The starting design was a nanobody (VHH) modelled against a thioredoxin domain-containing protein from Lactobacillus, with all three of its CDRs and part of its framework resting on a surface of strand, loop and helix. No experiment stands behind what follows: the structures and the verdicts on binding all came from computation. Residues are numbered sequentially along each chain, not by an antibody scheme.

Target (possibly one domain of the protein): MKVIKKEEKTTLDNAILYFNDAGCSLCYTENQAVERLDSEFGNIIPIYKVDANENFDLAKKYQVYSAPSVVLIKNGNKVDQFSKHLDFDQMKIVFNYYFGGLKNDR

Starting nanobody: QVQLQESGGGLVQAGGSLRLSCAASGSIFSLRYLGWYRQAPGKQRELVAVIFGGFLYYADSVKGRFTISRDNAKNTVYLQMDSLRPEDTAVYYCNAISADPDSENYWGQGTQVTVSS

Predicted complex (target, then binder):
Amino acid sequence: MKVIKKEEKTTLDNAILYFNDAGCSLCYTENQAVERLDSEFGNIIPIYKVDANENFDLAKKYQVYSAPSVVLIKNGNKVDQFSKHLDFDQMKIVFNYYFGGLKNDR
Amino acid sequence: QVQLQESGGGLVQAGGSLRLSCAASGSIFSLRYLGWYRQAPGKQRELVAVIFGGFLYYADSVKGRFTISRDNAKNTVYLQMDSLRPEDTAVYYCNAISADPDSENYWGQGTQVTVSS
């Protein structure tokens, strides 16, 4: 899973941002679901892990006020956000809705 | 704040049909992720069908036999189950995620479906 560095200013076209926090008890379970999503789909859409405590400007830009949060960016724009933990099946459905047209047939 | 209540489960012979309902109560939020999951004894809970926006998903094991639908006016989701098989025996759970900003993830208590051969 890719990690956003604090000093990087990246123009994001199609991406998923996973905001986490080391002190977040719910983030352990969400980490597992996001890691599984990355292993299956990370070659289609980049999935970035973002430390919310080290990336205040990015969190502010996408209106992220808690961890865990998953932000979906399509064609340079935020198209959705989930501020509660999701399991892998729920994430897969959301991924396919926004990005399913970009995947290879399997 | 939102409560999900499943109904329509029961005992049915193989080849038969059931229609499950899931009604949301106590909410002013639109429900945007609507799903049915099931869990057979000793097995992991599995996804059966989902409506998310205009996207419909069905597990391979139920495609062509099950149909998910919704009534937006009643905040109710349905699962029509046709050509039922003994392996469809499970507790069926309704799942919903509310609209942003709170994105609450809600689960019902489940309804038993038993398919006899």

On the target's strand, the binder's Arg32 formed a salt bridge with Asp80, hydrogen-bonded to the backbone of Gln81 and lay against Phe82, a ring also touched by binder residues Phe52, Ile97 and Ser103. Binder Phe52 reached across to Ile93, Val94, Tyr97 and Tyr98 of the target's helix, and the binder's Tyr33, Leu47, Val50, Phe55 and Tyr57 also gathered around target Ile93. From CDR3, Asn95 and Asn105 hydrogen-bonded to target Gln90, while Glu104 paired with Lys84 in the target's loop. Each step substituted residues in the incumbent, the best design up to that point, and was judged against it.

The first step, Tyr33His + Phe55Asn + Asn95Ser, was predicted to be severely damaging. No reliable binding mode emerged. In the incumbent, Tyr33 of CDR1 had rested on target Gln90 and Ile93, Phe55 of CDR2 had covered Ile93, Asn96 and Tyr97, and Asn95 had bonded to Gln90. Smaller, more polar side chains probably covered the helix poorly, though no single substitution could be blamed.

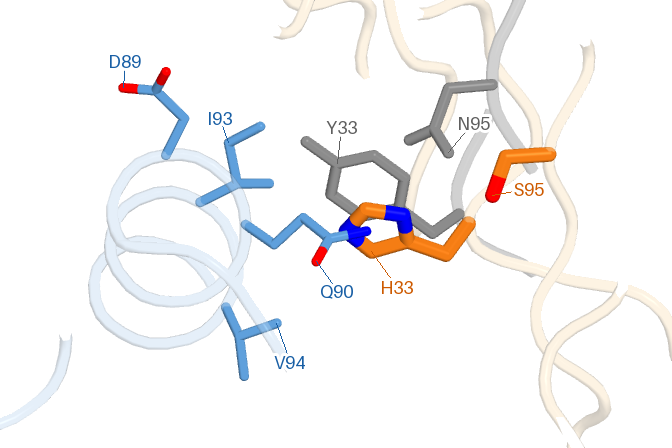
Tyr33His and Asn95Ser near target Asp89, Gln90, Ile93 and Val94, with old side chains in gray, new ones in orange and target residues in blue. Each close-up shows one of several predicted models, with close polar atoms joined by dashes; only those that persist from model to model count as bonds in the text.

Arg32Lys outperformed the starting design in silico and became the incumbent. Lysine kept the salt bridge to target Asp80, the bond to the Gln81 backbone and the contact with Phe82, while binder Phe55 lost touch with target Asn96. The compact ammonium group may fit this site better than a broad guanidinium, but the contacts themselves did not explain the gain.

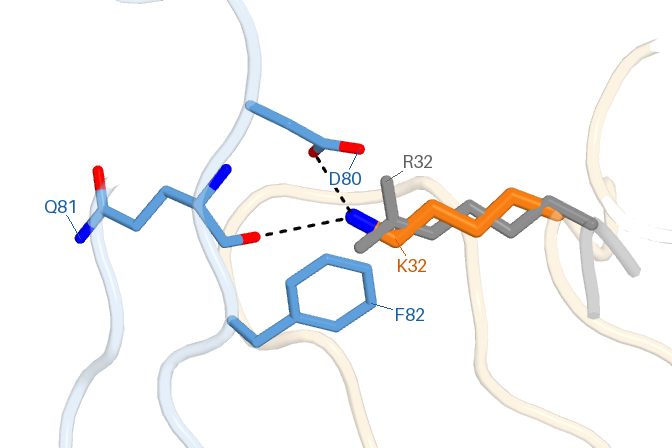
Arg32Lys beside target Asp80, Gln81 and Phe82.

Lys32Arg + Phe55Leu underperformed in silico. Arginine made the same contacts as lysine, whereas Leu55 kept target Tyr97 but no longer reached Ile93. Since the step also undid the previous gain, the cost of the smaller side chain at 55 remained uncertain.

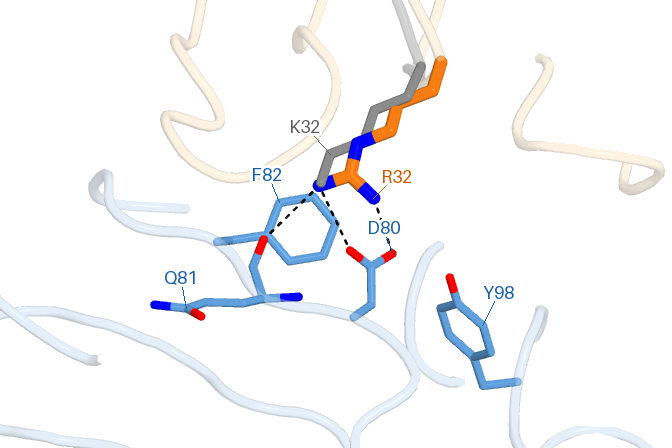
Lys32Arg with target Asp80, Gln81, Phe82 and Tyr98.

Heavy damage was predicted for Phe52Gly + Tyr58Val + Ser103Arg, which could not be placed on the target with confidence. Glycine removed the CDR2 ring that had spanned target Phe82, Val94, Tyr97 and Tyr98. Arginine added bulk where the small Ser103 had bonded to the target's Gln81 backbone. Either seemed a likelier cause than the change at binder Tyr58, which had no stable contact.

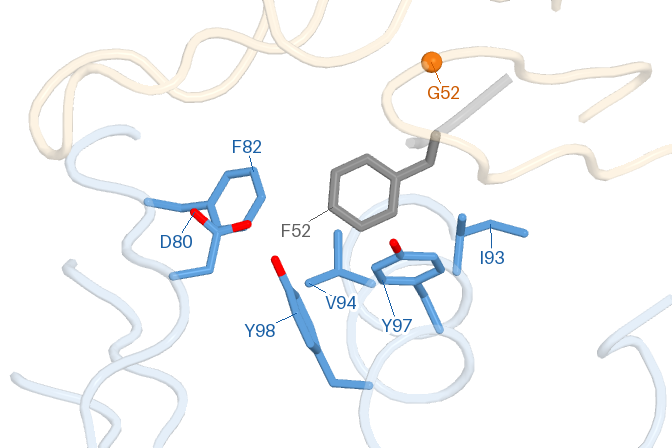
Phe52Gly, with the variant laid onto the earlier design's pose, among target Asp80, Phe82, Ile93, Val94, Tyr97 and Tyr98.

Lys32Arg + Ile97Leu underperformed by a wide margin in silico. In CDR3, Leu97 met target Leu86 in place of Phe82 and Gln90. Arg32 held its salt bridge but lacked the bond to the target's Gln81 backbone. Arginine had made that bond in earlier models, which cast suspicion on the leucine.

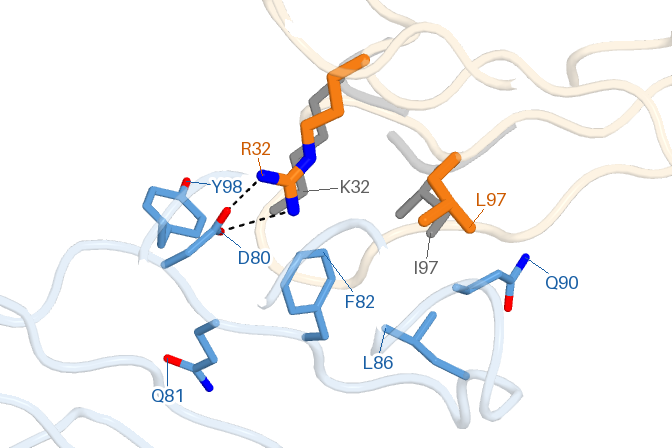
Lys32Arg and Ile97Leu with target Asp80, Gln81, Phe82, Leu86, Gln90 and Tyr98.

On its own, Lys32Ile was predicted to be highly damaging, and the model settled on no trustworthy pose. Isoleucine can offer neither a charge to target Asp80 nor a side-chain hydrogen bond to Gln81. The position therefore appeared to need a long, cationic side chain, and hydrophobic bulk near target Phe82 was no replacement.

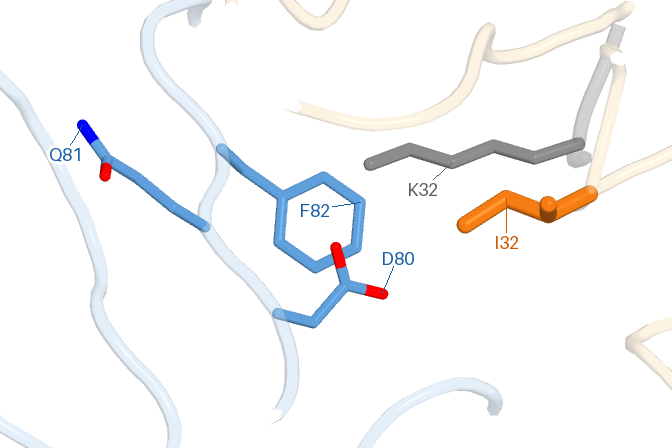
Lys32Ile next to target Asp80, Gln81 and Phe82.

The pair Phe55Gly + Asn105Asp also underperformed badly in silico, leaving the binding mode unresolved. Glycine stripped away the ring that had covered target Ile93 and Tyr97. In the incumbent, Asn105 had bonded to the target's His85 backbone and to Gln90; aspartate has a similar shape, but its charged side chain cannot donate hydrogen bonds. Both losses could have contributed.

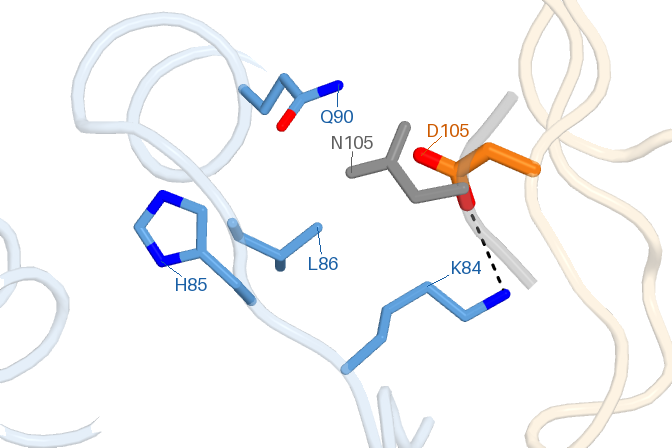
Asn105Asp near target Lys84, His85, Leu86 and Gln90.

For Phe52Asn + Asp102Glu, the prediction was again severe damage, with no credible complex. Asp102 in CDR3 had only grazed target Ser83 and Lys84, and glutamate preserved its charge. The more plausible cause was a small polar amide at 52, facing the target's aromatic and aliphatic patch.

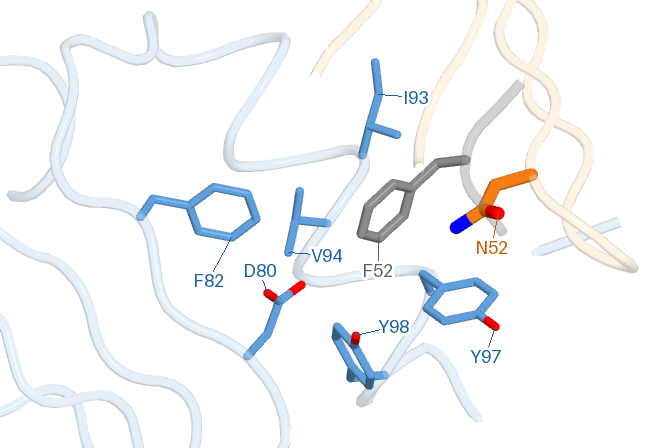
Phe52Asn amid target Asp80, Phe82, Ile93, Val94, Tyr97 and Tyr98.

Phe52His + Phe55His + Tyr57Leu greatly underperformed the incumbent in silico and yielded no dependable pose. All three CDR2 rings had lain on the target's helix, with Tyr57 against Ile93. Histidine is aromatic but smaller and more polar than phenylalanine, so the combination presumably eroded the nonpolar cover.

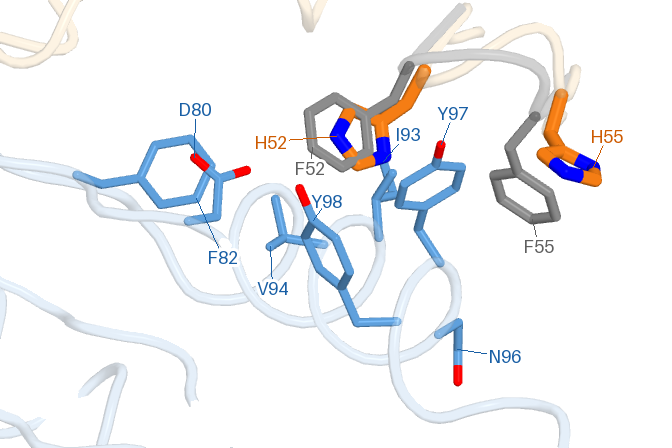
Phe52His and Phe55His with target Asp80, Phe82, Ile93, Val94, Asn96, Tyr97 and Tyr98.

Ile97Leu alone was predicted to be strongly damaging. Leucine retained target Phe82 but exchanged Gln90 for Leu86, and binder Lys32 lost its bond to the Gln81 backbone. That bond had also disappeared in the earlier Leu97 variant, suggesting that moving the side-chain branch by one carbon disturbed the neighbouring fit against the strand.

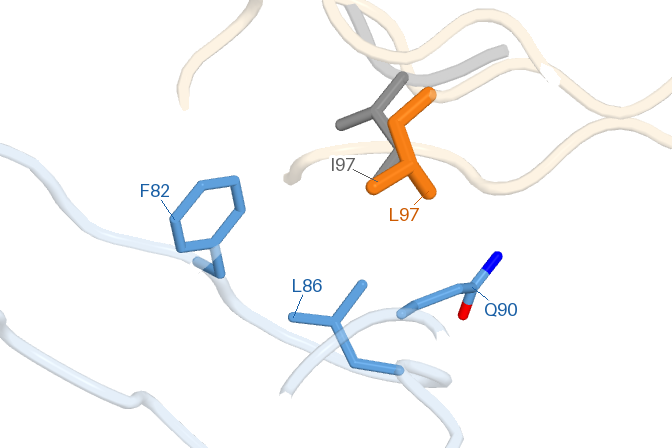
Ile97Leu beside target Phe82, Leu86 and Gln90.

With Phe52Pro + Ser103Thr + Asn105Val, the design underperformed drastically in silico and had no well-defined placement. Proline removed the ring at 52 and restricted the backbone, threonine added a methyl group where serine had met target Gln81 and Phe82, and valine offered no polar group to His85 or Gln90. Their effects could not be separated.

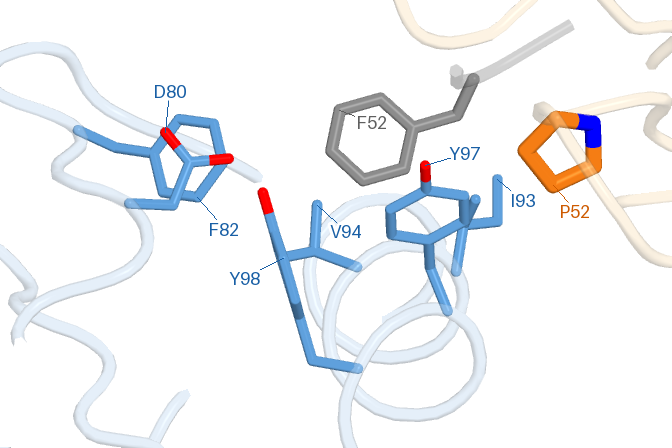
Phe52Pro with target Asp80, Phe82, Ile93, Val94, Tyr97 and Tyr98.

Pro101Leu + Glu104Asp was predicted to be advantageous, and both CDR3 substitutions were carried forward. Leu101 kept proline's backbone hydrogen bond to target Ser83, and the shorter Asp104 kept the salt bridge to Lys84. Binder Ser103 gained a bond to the Ser83 backbone. CDR3 may have settled more closely against the target's loop, although neither substitution was tested alone.

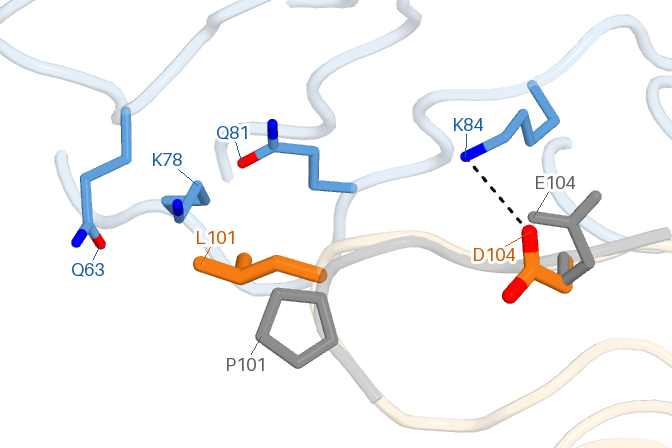
Pro101Leu and Glu104Asp with target Gln63, Lys78, Gln81 and Lys84.

Phe52Trp + Asn105Thr underperformed the new incumbent by far in silico, and no convincing pose was found. Tryptophan may have been too large for the space that phenylalanine filled between target Phe82 and the helix. Equally, threonine may have been too short to bond to both His85 and Gln90 on the target.

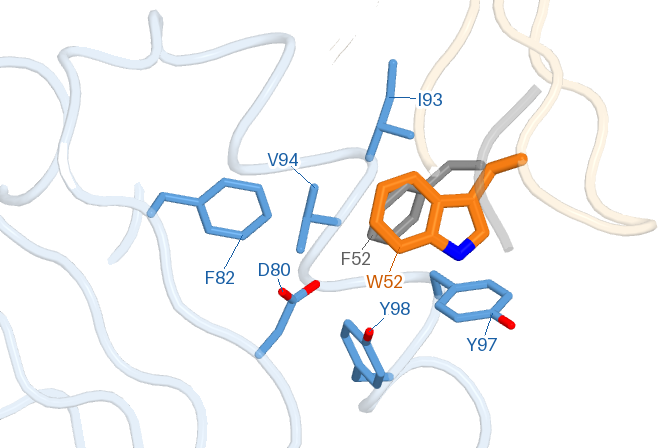
Phe52Trp among target Asp80, Phe82, Ile93, Val94, Tyr97 and Tyr98.

Tyr33Trp + Gly53Arg + Asn105Gln outperformed the incumbent in silico and replaced it. Trp33 kept target Gln90 and Ile93 and extended to Val94. Where Gly53 of CDR2 had scarcely met target Tyr97, arginine lay against that ring, hydrogen-bonded to Tyr98 and formed a salt bridge with Asp80. Gln105 preserved the bonds to the target's His85 backbone and Gln90.

Nearby, framework Tyr37 gained hydrogen bonds to target Asp87 and Gln90, while binder Val50 lost Ile93 and binder Asn95 lost Gln90. Broader cover of the helix and added charge pairing were plausible reasons for the improvement, but the credit belonged to the set.

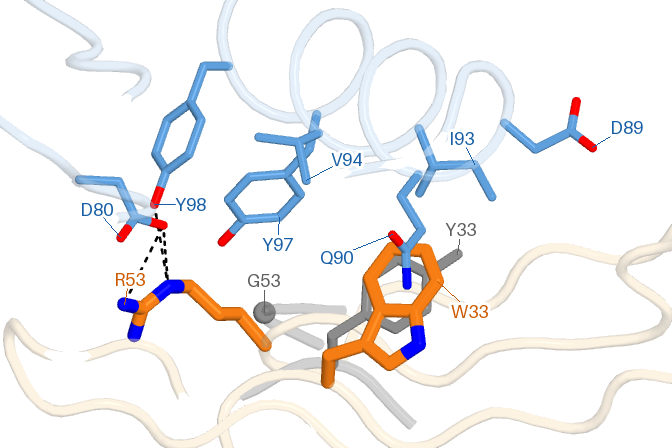
Tyr33Trp and Gly53Arg with target Asp80, Asp89, Gln90, Ile93, Val94, Tyr97 and Tyr98.

Ile28Leu + Asp102Gly was predicted to be tolerated, without an advantage, so the incumbent stood. Position 28 in CDR1 made no lasting contact with either side chain. Position 102 bonded to target Lys84 through its own backbone, which glycine could still do.

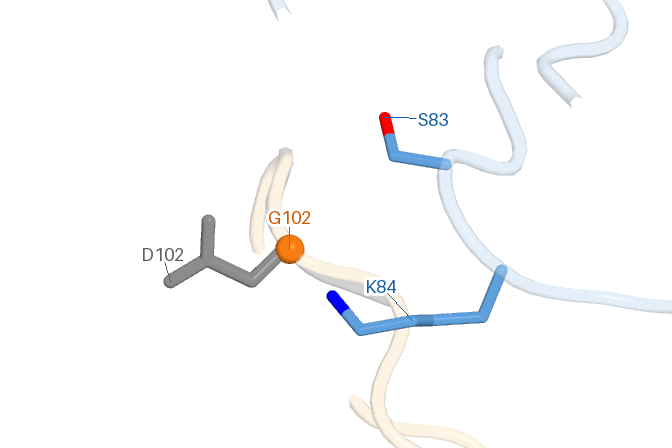
Asp102Gly beside target Ser83 and Lys84.

Asp104Gln + Gln105Asn underperformed in silico. The neutral Gln104 gave up the salt bridge and only brushed target Lys84, and Asn105 made marginal contact with His85 and Gln90. Asparagine had bonded to both in earlier incumbents, so its length alone was an unlikely explanation; losing the neighbouring charge pair may have loosened this part of CDR3.

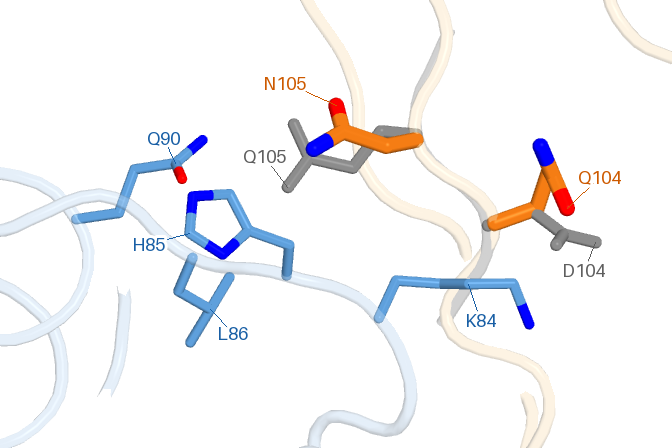
Gln105Asn and Asp104Gln with target Lys84, His85, Leu86 and Gln90.

Tested singly, Asp102Gly performed on a par with the incumbent in silico and was not adopted. The backbone bond to target Lys84 again persisted, implying that the aspartate side chain contributed little.

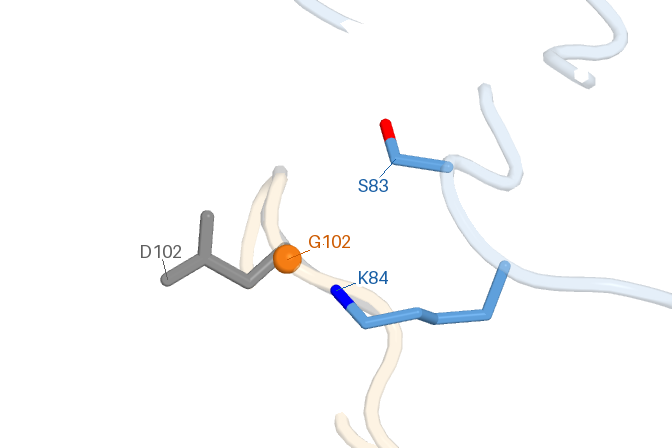
Asp102Gly near target Ser83 and Lys84.

Lys32His + Ser103Tyr was predicted to be damaging. His32 made no persistent contact with the target. Tyr103 bonded to target Asp80 and lay against Asp80, Phe82 and Leu86, but forfeited serine's bonds to the Gln81 and Ser83 backbones. Binder Phe52 lost target Phe82 and Tyr98, and binder Ile97 lost Phe82. New contacts from binder Val50 and Phe52 to target Ile93, and from binder Asp102 to the Ser83 backbone, apparently did not compensate.

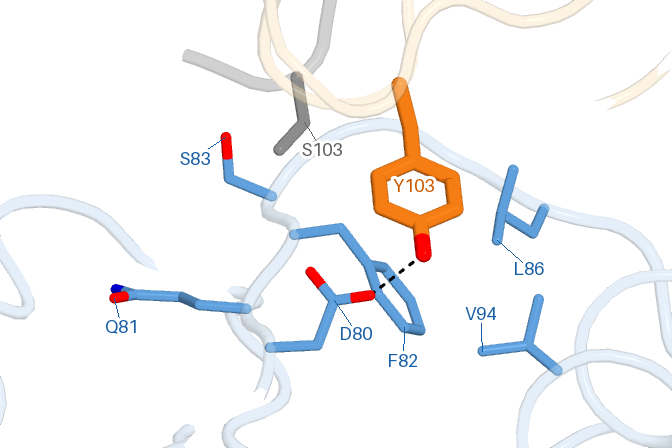
Ser103Tyr with target Asp80, Gln81, Phe82, Ser83, Leu86 and Val94.

Gly54Asp was predicted to be tolerated but no better, and the incumbent was retained. Glycine at this CDR2 position had no regular partner, whereas aspartate touched and hydrogen-bonded to target Tyr97. The cost of desolvating a carboxylate may have offset the new bond.

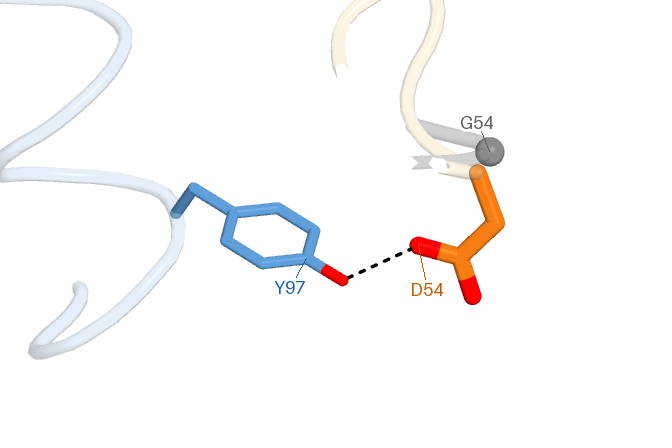
Gly54Asp beside target Tyr97.

The best design overall thus carried Arg32Lys + Tyr33Trp + Gly53Arg + Pro101Leu + Glu104Asp + Asn105Gln. It far outperformed the starting nanobody in silico, and its interface was predicted with confidence.

Final nanobody: QVQLQESGGGLVQAGGSLRLSCAASGSIFSLKWLGWYRQAPGKQRELVAVIFRGFLYYADSVKGRFTISRDNAKNTVYLQMDSLRPEDTAVYYCNAISADLDSDQYWGQGTQVTVSS

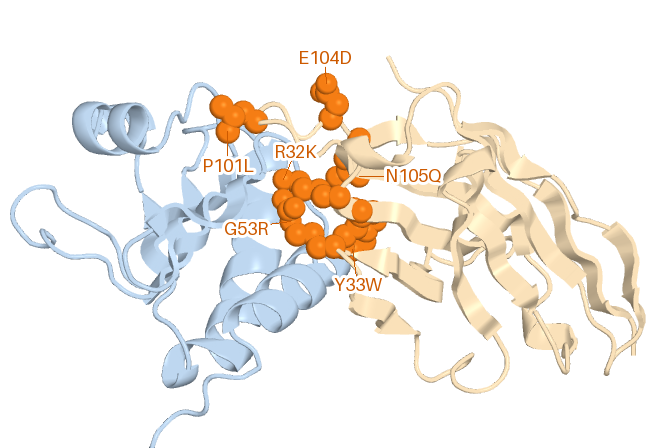
The whole final complex, with the target in pale blue, the binder in pale orange and side chains that differ from the start as orange spheres.

Taken together, the predictions favored positive charge at target Asp80 and nonpolar cover over Phe82 and the helix. Single substitutions gave the clearest evidence: at binder position 32, lysine surpassed arginine and isoleucine was strongly disfavored, and at 97, isoleucine was much preferred to leucine. Every variant that replaced Phe52 or Phe55 fared worse, though always alongside other substitutions. Trp33 on the helix and Arg53 between target Asp80, Tyr97 and Tyr98 were favored as part of a group.

Along the target's Gln81 to Gln90 stretch, the models favored a small hydrogen-bonding serine at binder position 103, an acid at 104 facing Lys84, and a neutral amide at 105 reaching His85 and Gln90. Leu101, which touched target Gln63 in the final model, arrived together with Asp104, while binder positions 28, 54 and 102 accepted the substitutions described as tolerated. The changes the predictions argued against were removing the charge at 32 or 104, shrinking the CDR2 rings or making them polar, and altering the side chains fitted around target Phe82 at binder positions 52, 97 and 103.